# Editing a nanobody against a flavobacterial YopX protein

A tryptophan, the second of an adjacent pair in a loop, was the most distinctive residue of this site on the YopX protein from Flavobacteriia. The site also included strands rich in hydrophobic side chains and loops bearing charged ones. All structures and binding outcomes here were computed, not measured.

Target sequence: MMIDQKNKYRLRLNSRIIGYAEETEDGLLFKGREPLWWMRGKPNYSQIDKFVGIQDKFHRDIYENDLVNYRLNAASQMRKGIILLDEKEKSFGILDLESKHFTHLFLGEICLFNSEKMEIYSHLFNHPELENKFNKL

Starting nanobody: QVQLVESGGGLVQAGDSLRLSCAASGRTSLILAMGWFRQAPGKERERVASILWSDSSTDYADSVKGRFTISRDNAKRTLYLQMNTLKPEDTAVYYCAAQYLGLLDYWGQGTQVTVSS

Co-folded model of the target and the binder:
Amino acid sequence: MMIDQKNKYRLRLNSRIIGYAEETEDGLLFKGREPLWWMRGKPNYSQIDKFVGIQDKFHRDIYENDLVNYRLNAASQMRKGIILLDEKEKSFGILDLESKHFTHLFLGEICLFNSEKMEIYSHLFNHPELENKFNKL
Amino acid sequence: QVQLVESGGGLVQAGDSLRLSCAASGRTSLILAMGWFRQAPGKERERVASILWSDSSTDYADSVKGRFTISRDNAKRTLYLQMNTLKPEDTAVYYCAAQYLGLLDYWGQGTQVTVSS
């Protein structure tokens, strides 16, 4: 089944989530944990994580740099991976923390993972050791 | 890619009012906030007023509170600055600016406001 979602973004300063923004016809609809920058001068965020177009088993939006428990099929044990962008193909996928294999989330418009196979358990930006090791493809 | 075009500046007397407009075009769907800035000769550019797109909350420089009002018309993609009770110290080039996703700022070319005593 195809995913038809508006562009959504997570705004942060390093490991601190400032808030979320959703693209609308009239501009970005921002919902923040902290006041947005221009009310205080300079911007208070420096990183942006993009919504990847799917939700996990608890209906939470999955973003770039999320750490997920995932399985390849119903018979497989859960594995751990990082949600990252494949820069060459401009598409998101999962980089497995153990095998280092990268699996794309989509083949064209078809999502290769249903929500029951994925669960967010943390974020890469809360794990400096992993961030230094796996930040790029 | 956003283009901002200011209008409404001019020469007025102290105590007069002016209304500035800023028309936004291009991909405006990625604008987080907009604002008005001004620069007087020999001075640093300063924020005058800003408005957050998500909830229309506003903020003003102390020097203009109670005299200036920032507003927007979403249908026209236009930002306004109503300037009442103008003073000679309000003389400046006024710039419209937009904060864009990705930490980019877009600026208009500016419009001159001159307040004579």
């Amino acid at each position: 089944m195809m995913i038809d979602q508006k562009n959504k973004y997570r705004l942060r300063l390093n490991s601190r989530i400032i808030g979320y923004a959703e693209e609308t016809e009239d501009g970005l609809l921002f919902k923040g944990r902290e006041p947005l920058w221009w009310m205080r001068g300079k911007p208070n965020y420096s990183q942006i994580d993009k919504f990847v177009g799917i939700q996990d088993k608890f209906h939470r939006d999955i973003y770039e740099n999320d750490l997920v428990n995932y399985r390849l099929n119903a018979a497989s044990q859960m594995r751990k991976g990082i949600i990252l962008l494949d820069e060459k193909e401009k598409s998101f996928g999962i980089l497995d923390l153990e095998s280092k294999h990268f699996t794309h989330l989509f083949l064209g418009e078809i999502c290769l993972f249903n929500s029951e196979k994925m669960e967010i358990y943390s974020h890469l930006f809360n794990h400096p050791e992993l961030e230094n090791k796996f930040n790029k493809l | 890619q956003v283009q901002l075009v200011e209008s409404g500046g001019g020469l007025v007397q102290a105590g007069d009012s002016l209304r500035l407009s800023c028309a936004a075009s291009g991909r405006t769907s990625l604008i987080l906030a907009m604002g008005w800035f001004r620069q007087a000769p020999g001075k640093e550019r300063e924020r005058v007023a800003s408005i957050l797109w998500s909830d229309s909350s506003t903020d003003y420089a102390d020097s203009v509170k109670g005299r200036f009002t920032i507003s927007r018309d979403n249908a026209k993609r236009t930002l306004y600055l109503q300037m009442n009770t103008l003073k000679p110290e309000d003389t400046a080039v006024y710039y419209c600016a937009a904060q864009y996703l990705g930490l980019l700022d877009y600026w208009g070319q500016g419009t001159q406001v001159t307040v004579s005593s």

Numbering ran sequentially along each chain, without an antibody scheme. Each design was made from, and compared with, the best one so far, called the baseline. All edits were in the binder.

## 1. Design M34Q/A98I

M34 in CDR1 and A98 in CDR3 both grazed target W38. Predicted binding was reduced. The variant could not be placed reliably on the target. Both positions usually face a nanobody's core, so added polarity or bulk may have disturbed the support for the loops.

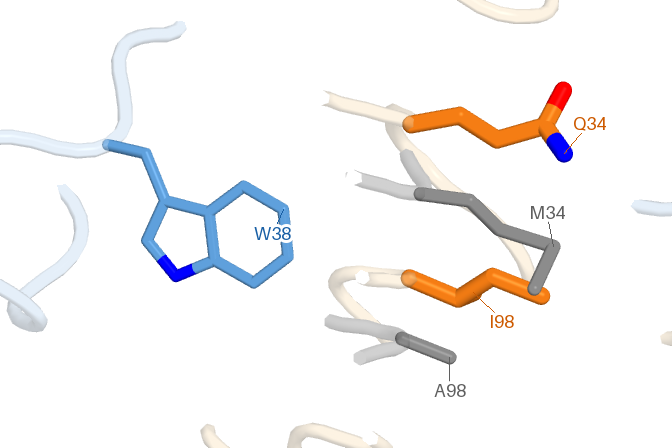
M34Q/A98I near target W38, with old side chains in gray, new ones in orange and the target in blue. These views use one predicted model apiece and draw its polar contacts as dashes; the text goes by what most predictions agree on, which may be fewer bonds.

## 2. Design I31R

I31 in CDR1 was hydrogen-bonded to target L28, backbone to backbone. The edit was predicted to impair binding, and no dependable binding mode emerged. Arginine has the same backbone groups, so its charge or the loss of a strand-favoring isoleucine may have unsettled the pairing.

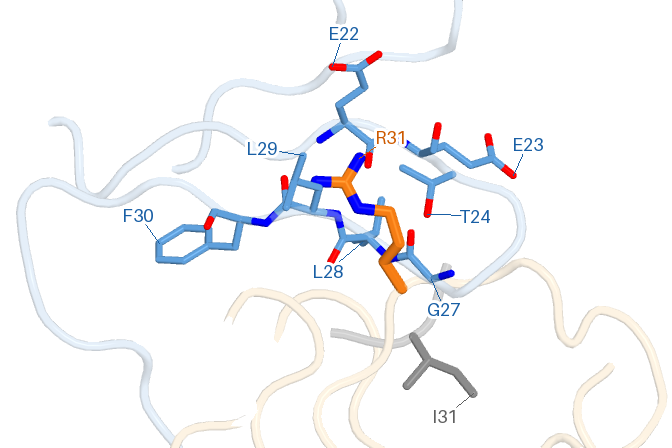
I31R overlaid on the baseline pose, near target E23, L28 and F30.

## 3. Design L101R

L101 in CDR3 nestled against target Y9, L28 and I48. Predicted affinity was lower with arginine. Its contacts remained uncertain, but burying a charge in this hydrophobic patch would probably be costly.

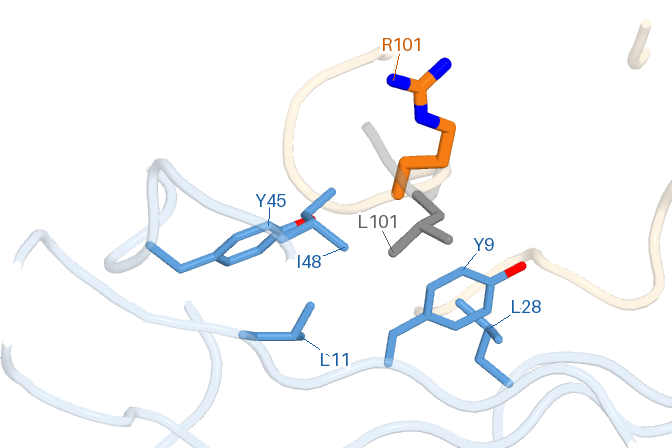
L101R overlaid on the baseline pose, near target Y9, L28 and I48.

## 4. Design L32F/A33V/W53T/L103N

In CDR1, L32 lay against target L28, L36, W37 and Y45, while A33 brushed target W38. W53 in CDR2 hydrogen-bonded to the target's D26 backbone and rested on its G27. L103 in CDR3 touched target Y45 and S46.

Predicted binding was greatly improved, and this design became the baseline.

F32 now sat against target A21, L28 and F30, and V33 met target W38, whereas T53 made only faint contact. N103 lay along target K42 and Y45, forming backbone-mediated hydrogen bonds with them and with target P43. Binder G102 also gained a hydrogen bond to target Y45. Aromatic packing and a better anchored CDR3 may both have helped, but this design isolated neither.

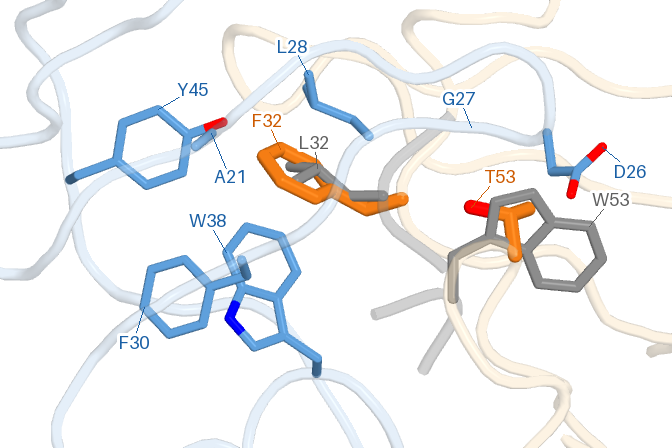
L32F/W53T among target A21, D26, G27, L28 and F30.

## 5. Design S29E/F32I/S50I/G102R

S29 in CDR1 hydrogen-bonded to target E23 and the target's L28 backbone, and F32 occupied its hydrophobic patch. S50 in CDR2 skimmed target M39, while the G102 backbone in CDR3 bonded to target Y45.

The variant was expected to be a much weaker binder. It gave no trustworthy model of the complex. Repulsion between binder E29 and target E23, loss of the aromatic ring and crowding at the former glycine were all possible causes.

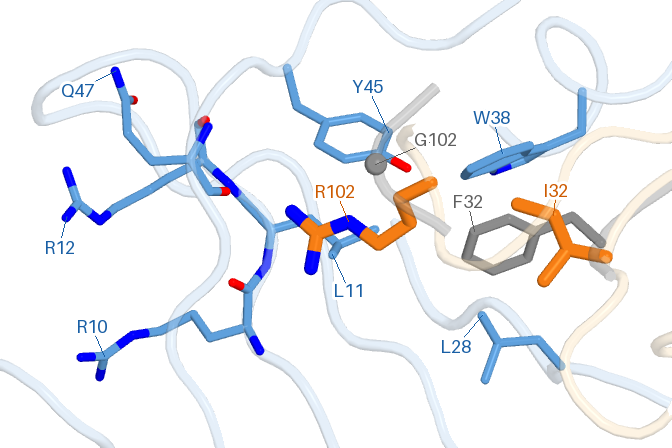
F32I/G102R overlaid on the baseline pose, near target L11, L28 and Y45.

## 6. Design Q99T

Q99 in CDR3 leaned on target W38 and K42. Predicted binding was essentially unchanged, so the baseline stayed. Threonine kept no lasting contact with the target, suggesting that the glutamine's packing contributed little.

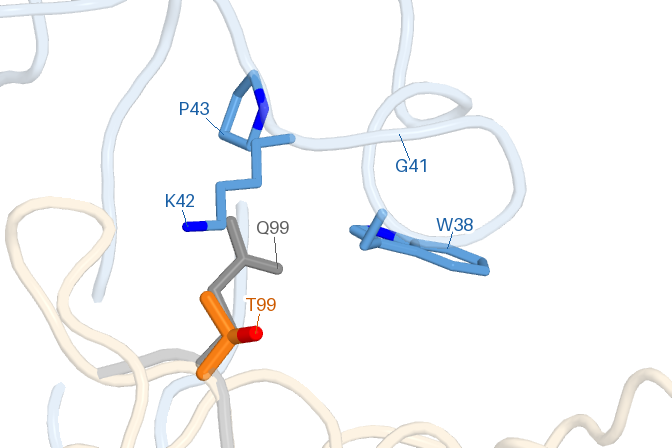
Q99T beside target W38, G41, K42 and P43.

## 7. Design N103L

N103 tied CDR3 to target K42, P43 and Y45, and this edit restored the starting leucine. The predicted effect was strongly negative.

Leucine still touched target P43 and Y45, but the position's hydrogen bonds vanished, as did a salt bridge between binder D105 and target K42. This isolated reversal supported a role for N103 in design 4, probably because its small amide suited the target loop's backbone better than a hydrocarbon could.

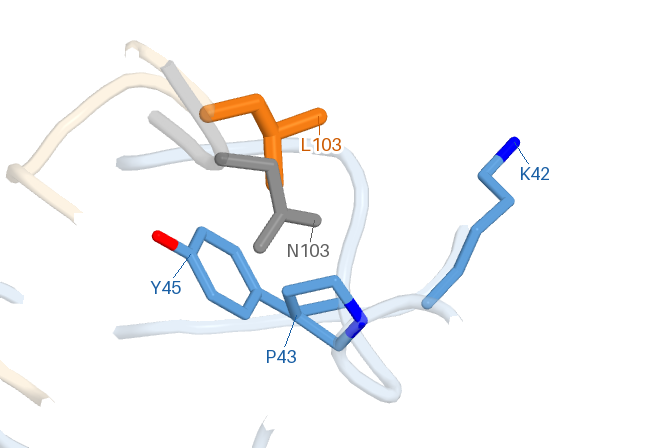
N103L beside target K42, P43 and Y45.

## 8. Design Q99D

Q99, still resting on target W38 and K42, became aspartate. Predicted affinity was far lower, and the modelled complex was too uncertain to show why. Since threonine had been tolerated, lost glutamine contacts were an unlikely cause. A partly buried negative charge may have been costly, despite the target lysine nearby.

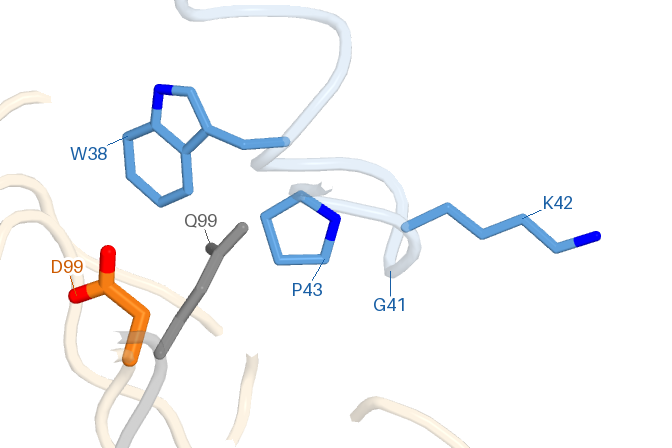
Q99D beside target W38, G41, K42 and P43.

## 9. Design L52A

L52 in CDR2 had lost its contact with target L36 in design 4 and had no persistent partner. Shortening it left predicted binding about the same, and the edit was not kept. A52 touched target M39, while binder N103 lost its hydrogen bond to target P43. The larger side chain appeared dispensable.

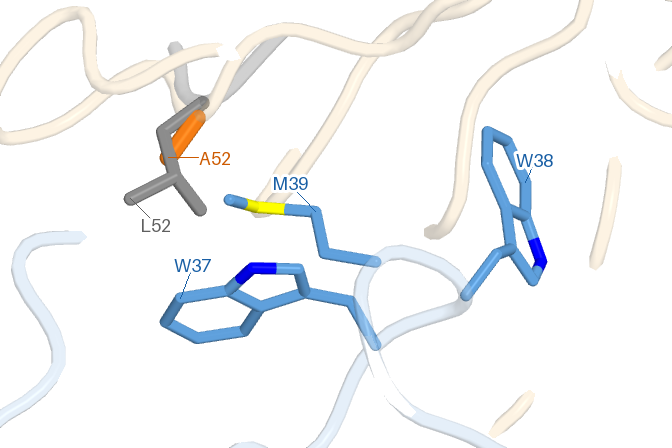
L52A near target W37, W38 and M39.

## 10. Design S54A

S54 in CDR2 sat against target L29. The edit was predicted to improve binding and entered the baseline. Alanine kept the same partner, so no new contact explained the gain. Removing a hydroxyl beside a leucine may have lowered the cost of shedding water.

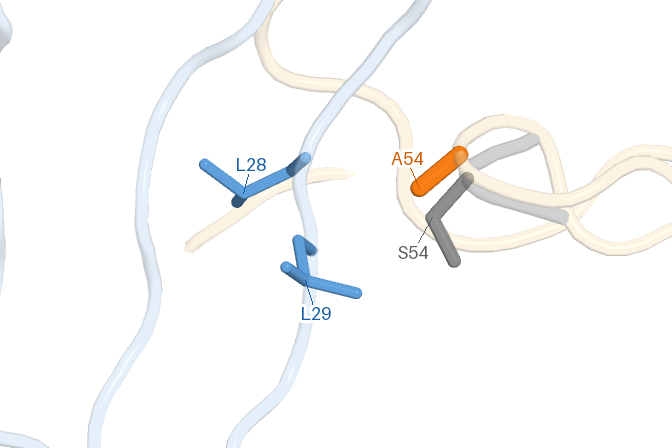
S54A beside target L28 and L29.

## 11. Design A54L/D59V

In CDR2, A54 touched target L29 and D59 touched target M39. Predicted binding was sharply reduced.

L54 still reached target L29, but V59 scarcely met target M39, and binder framework residue N74 lost its hydrogen bond to target D26. The bulkier leucine may have shifted the binder, or the aspartate may have mattered in itself; the two edits could not be separated.

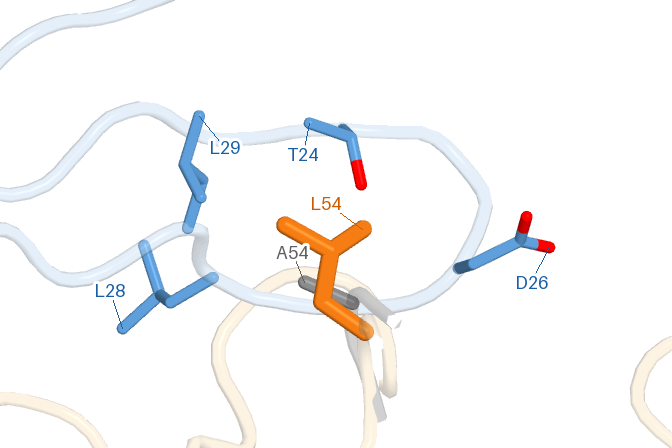
A54L near target T24, D26, L28 and L29.

## 12. Design F32I

The ring of F32 in CDR1 lay among target A21, L28 and F30. Isoleucine was predicted to impair binding severely. No convincing bound arrangement emerged, so hydrophobicity alone seemed insufficient. Shorter than phenylalanine and branched closer to the backbone than the starting leucine, isoleucine probably fitted poorly. This edit alone could have accounted for design 5's loss.

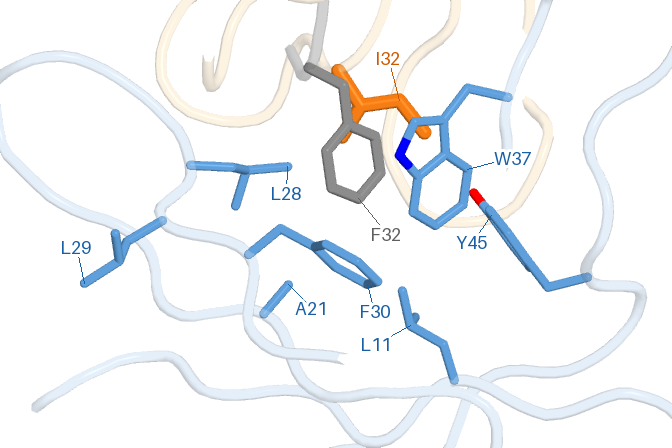
F32I among target A21, L28, F30 and W37.

## 13. Design S29T/D55N

S29 in CDR1 bonded to target E23 and paired with the target's L28 backbone, while D55 in CDR2 had no regular target partner. This variant was expected to be a stronger binder and became the baseline.

T29 preserved the serine's interactions and also touched target E25, whereas N55 remained unengaged. The extra methyl group may have helped, as may removing a negative charge from a binder facing acidic residues. Neither edit was tested alone.

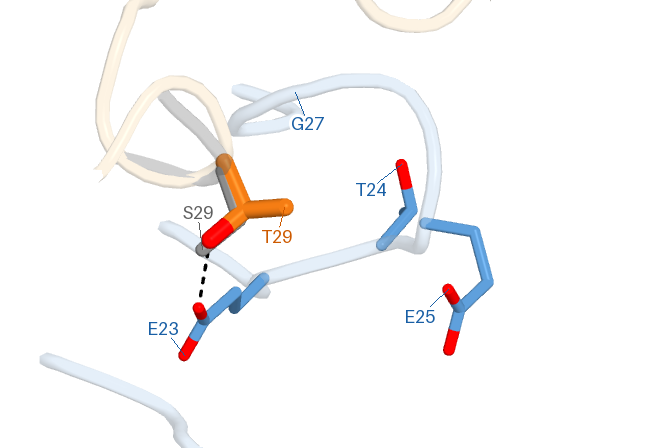
S29T beside target E23, T24, E25 and G27.

## 14. Design L104K

L104 in CDR3 made no sustained contact with the target. The predicted effect was neutral, and the baseline kept leucine. Lysine found no partner either, which probably explained why the charge was tolerated.

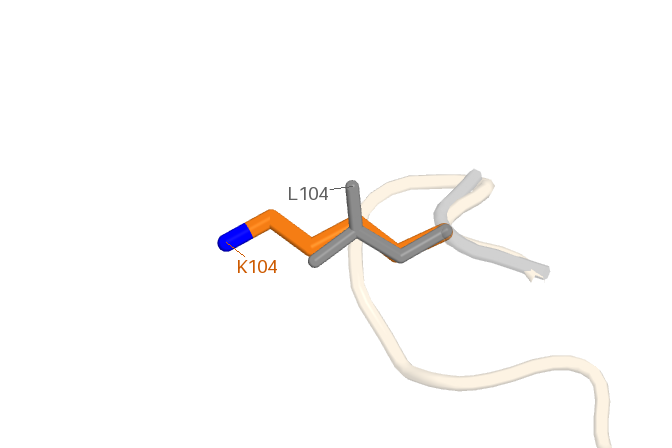
L104K, with no target residue near enough to be drawn.

## 15. Design L101V

L101 in CDR3 still spanned target Y9, L28 and I48. With valine, predicted affinity was lower.

V101 no longer reached target I48, and binder N103 lost hydrogen bonds to target K42 and P43. Together with design 3, this suggested that the position needed both hydrophobicity and enough length to seat CDR3.

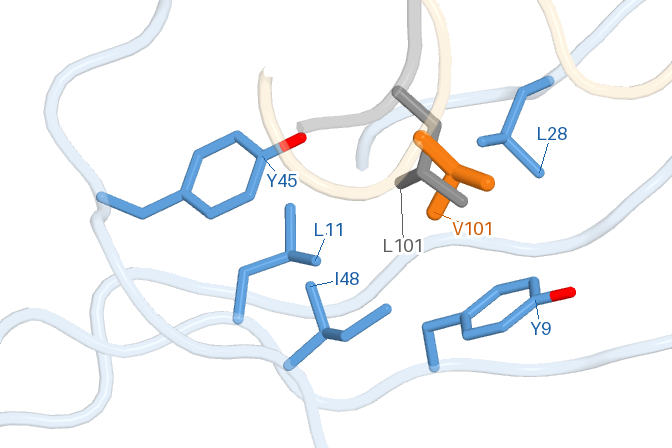
L101V among target Y9, L28, Y45 and I48.

## The final design

Design 13 was the best overall. It carried S29T/L32F/A33V/W53T/S54A/D55N/L103N, had a confidently modelled interface and was predicted to bind far better than the starting nanobody.

Final sequence: QVQLVESGGGLVQAGDSLRLSCAASGRTTLIFVMGWFRQAPGKERERVASILTANSSTDYADSVKGRFTISRDNAKRTLYLQMNTLKPEDTAVYYCAAQYLGNLDYWGQGTQVTVSS

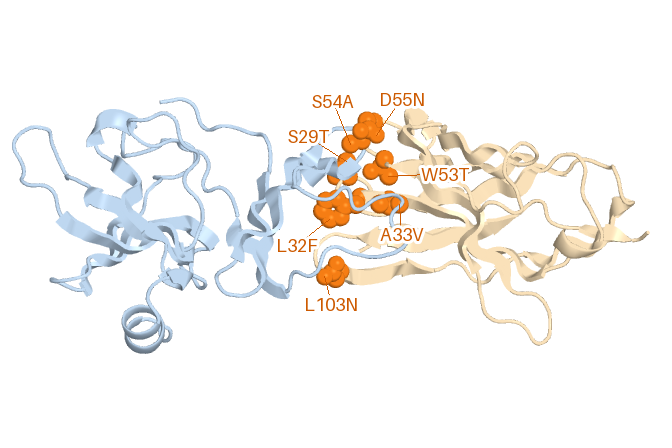
The final complex, with the target in pale blue, the binder in pale orange and side chains that differ from the start as orange spheres.

## What this target wanted from a binder

The predictions favored well-fitted hydrophobic anchors around target L28: phenylalanine at binder position 32 and leucine at 101. They also favored hydrogen bonds to the target's backbone, with binder T29 and I31 pairing with target L28, and asparagine at binder position 103 holding the target loop from K42 to Y45. A small, nonpolar alanine at binder position 54 suited target L29. Target W38, though conspicuous, was not among the final design's main contacts.

Within the binder, alanine at 52, threonine at 99 and lysine at 104 were tolerated. The predictions argued against arginine at 31 or 101, aspartate at 99, isoleucine at 32, valine at 101 and leucine at 103.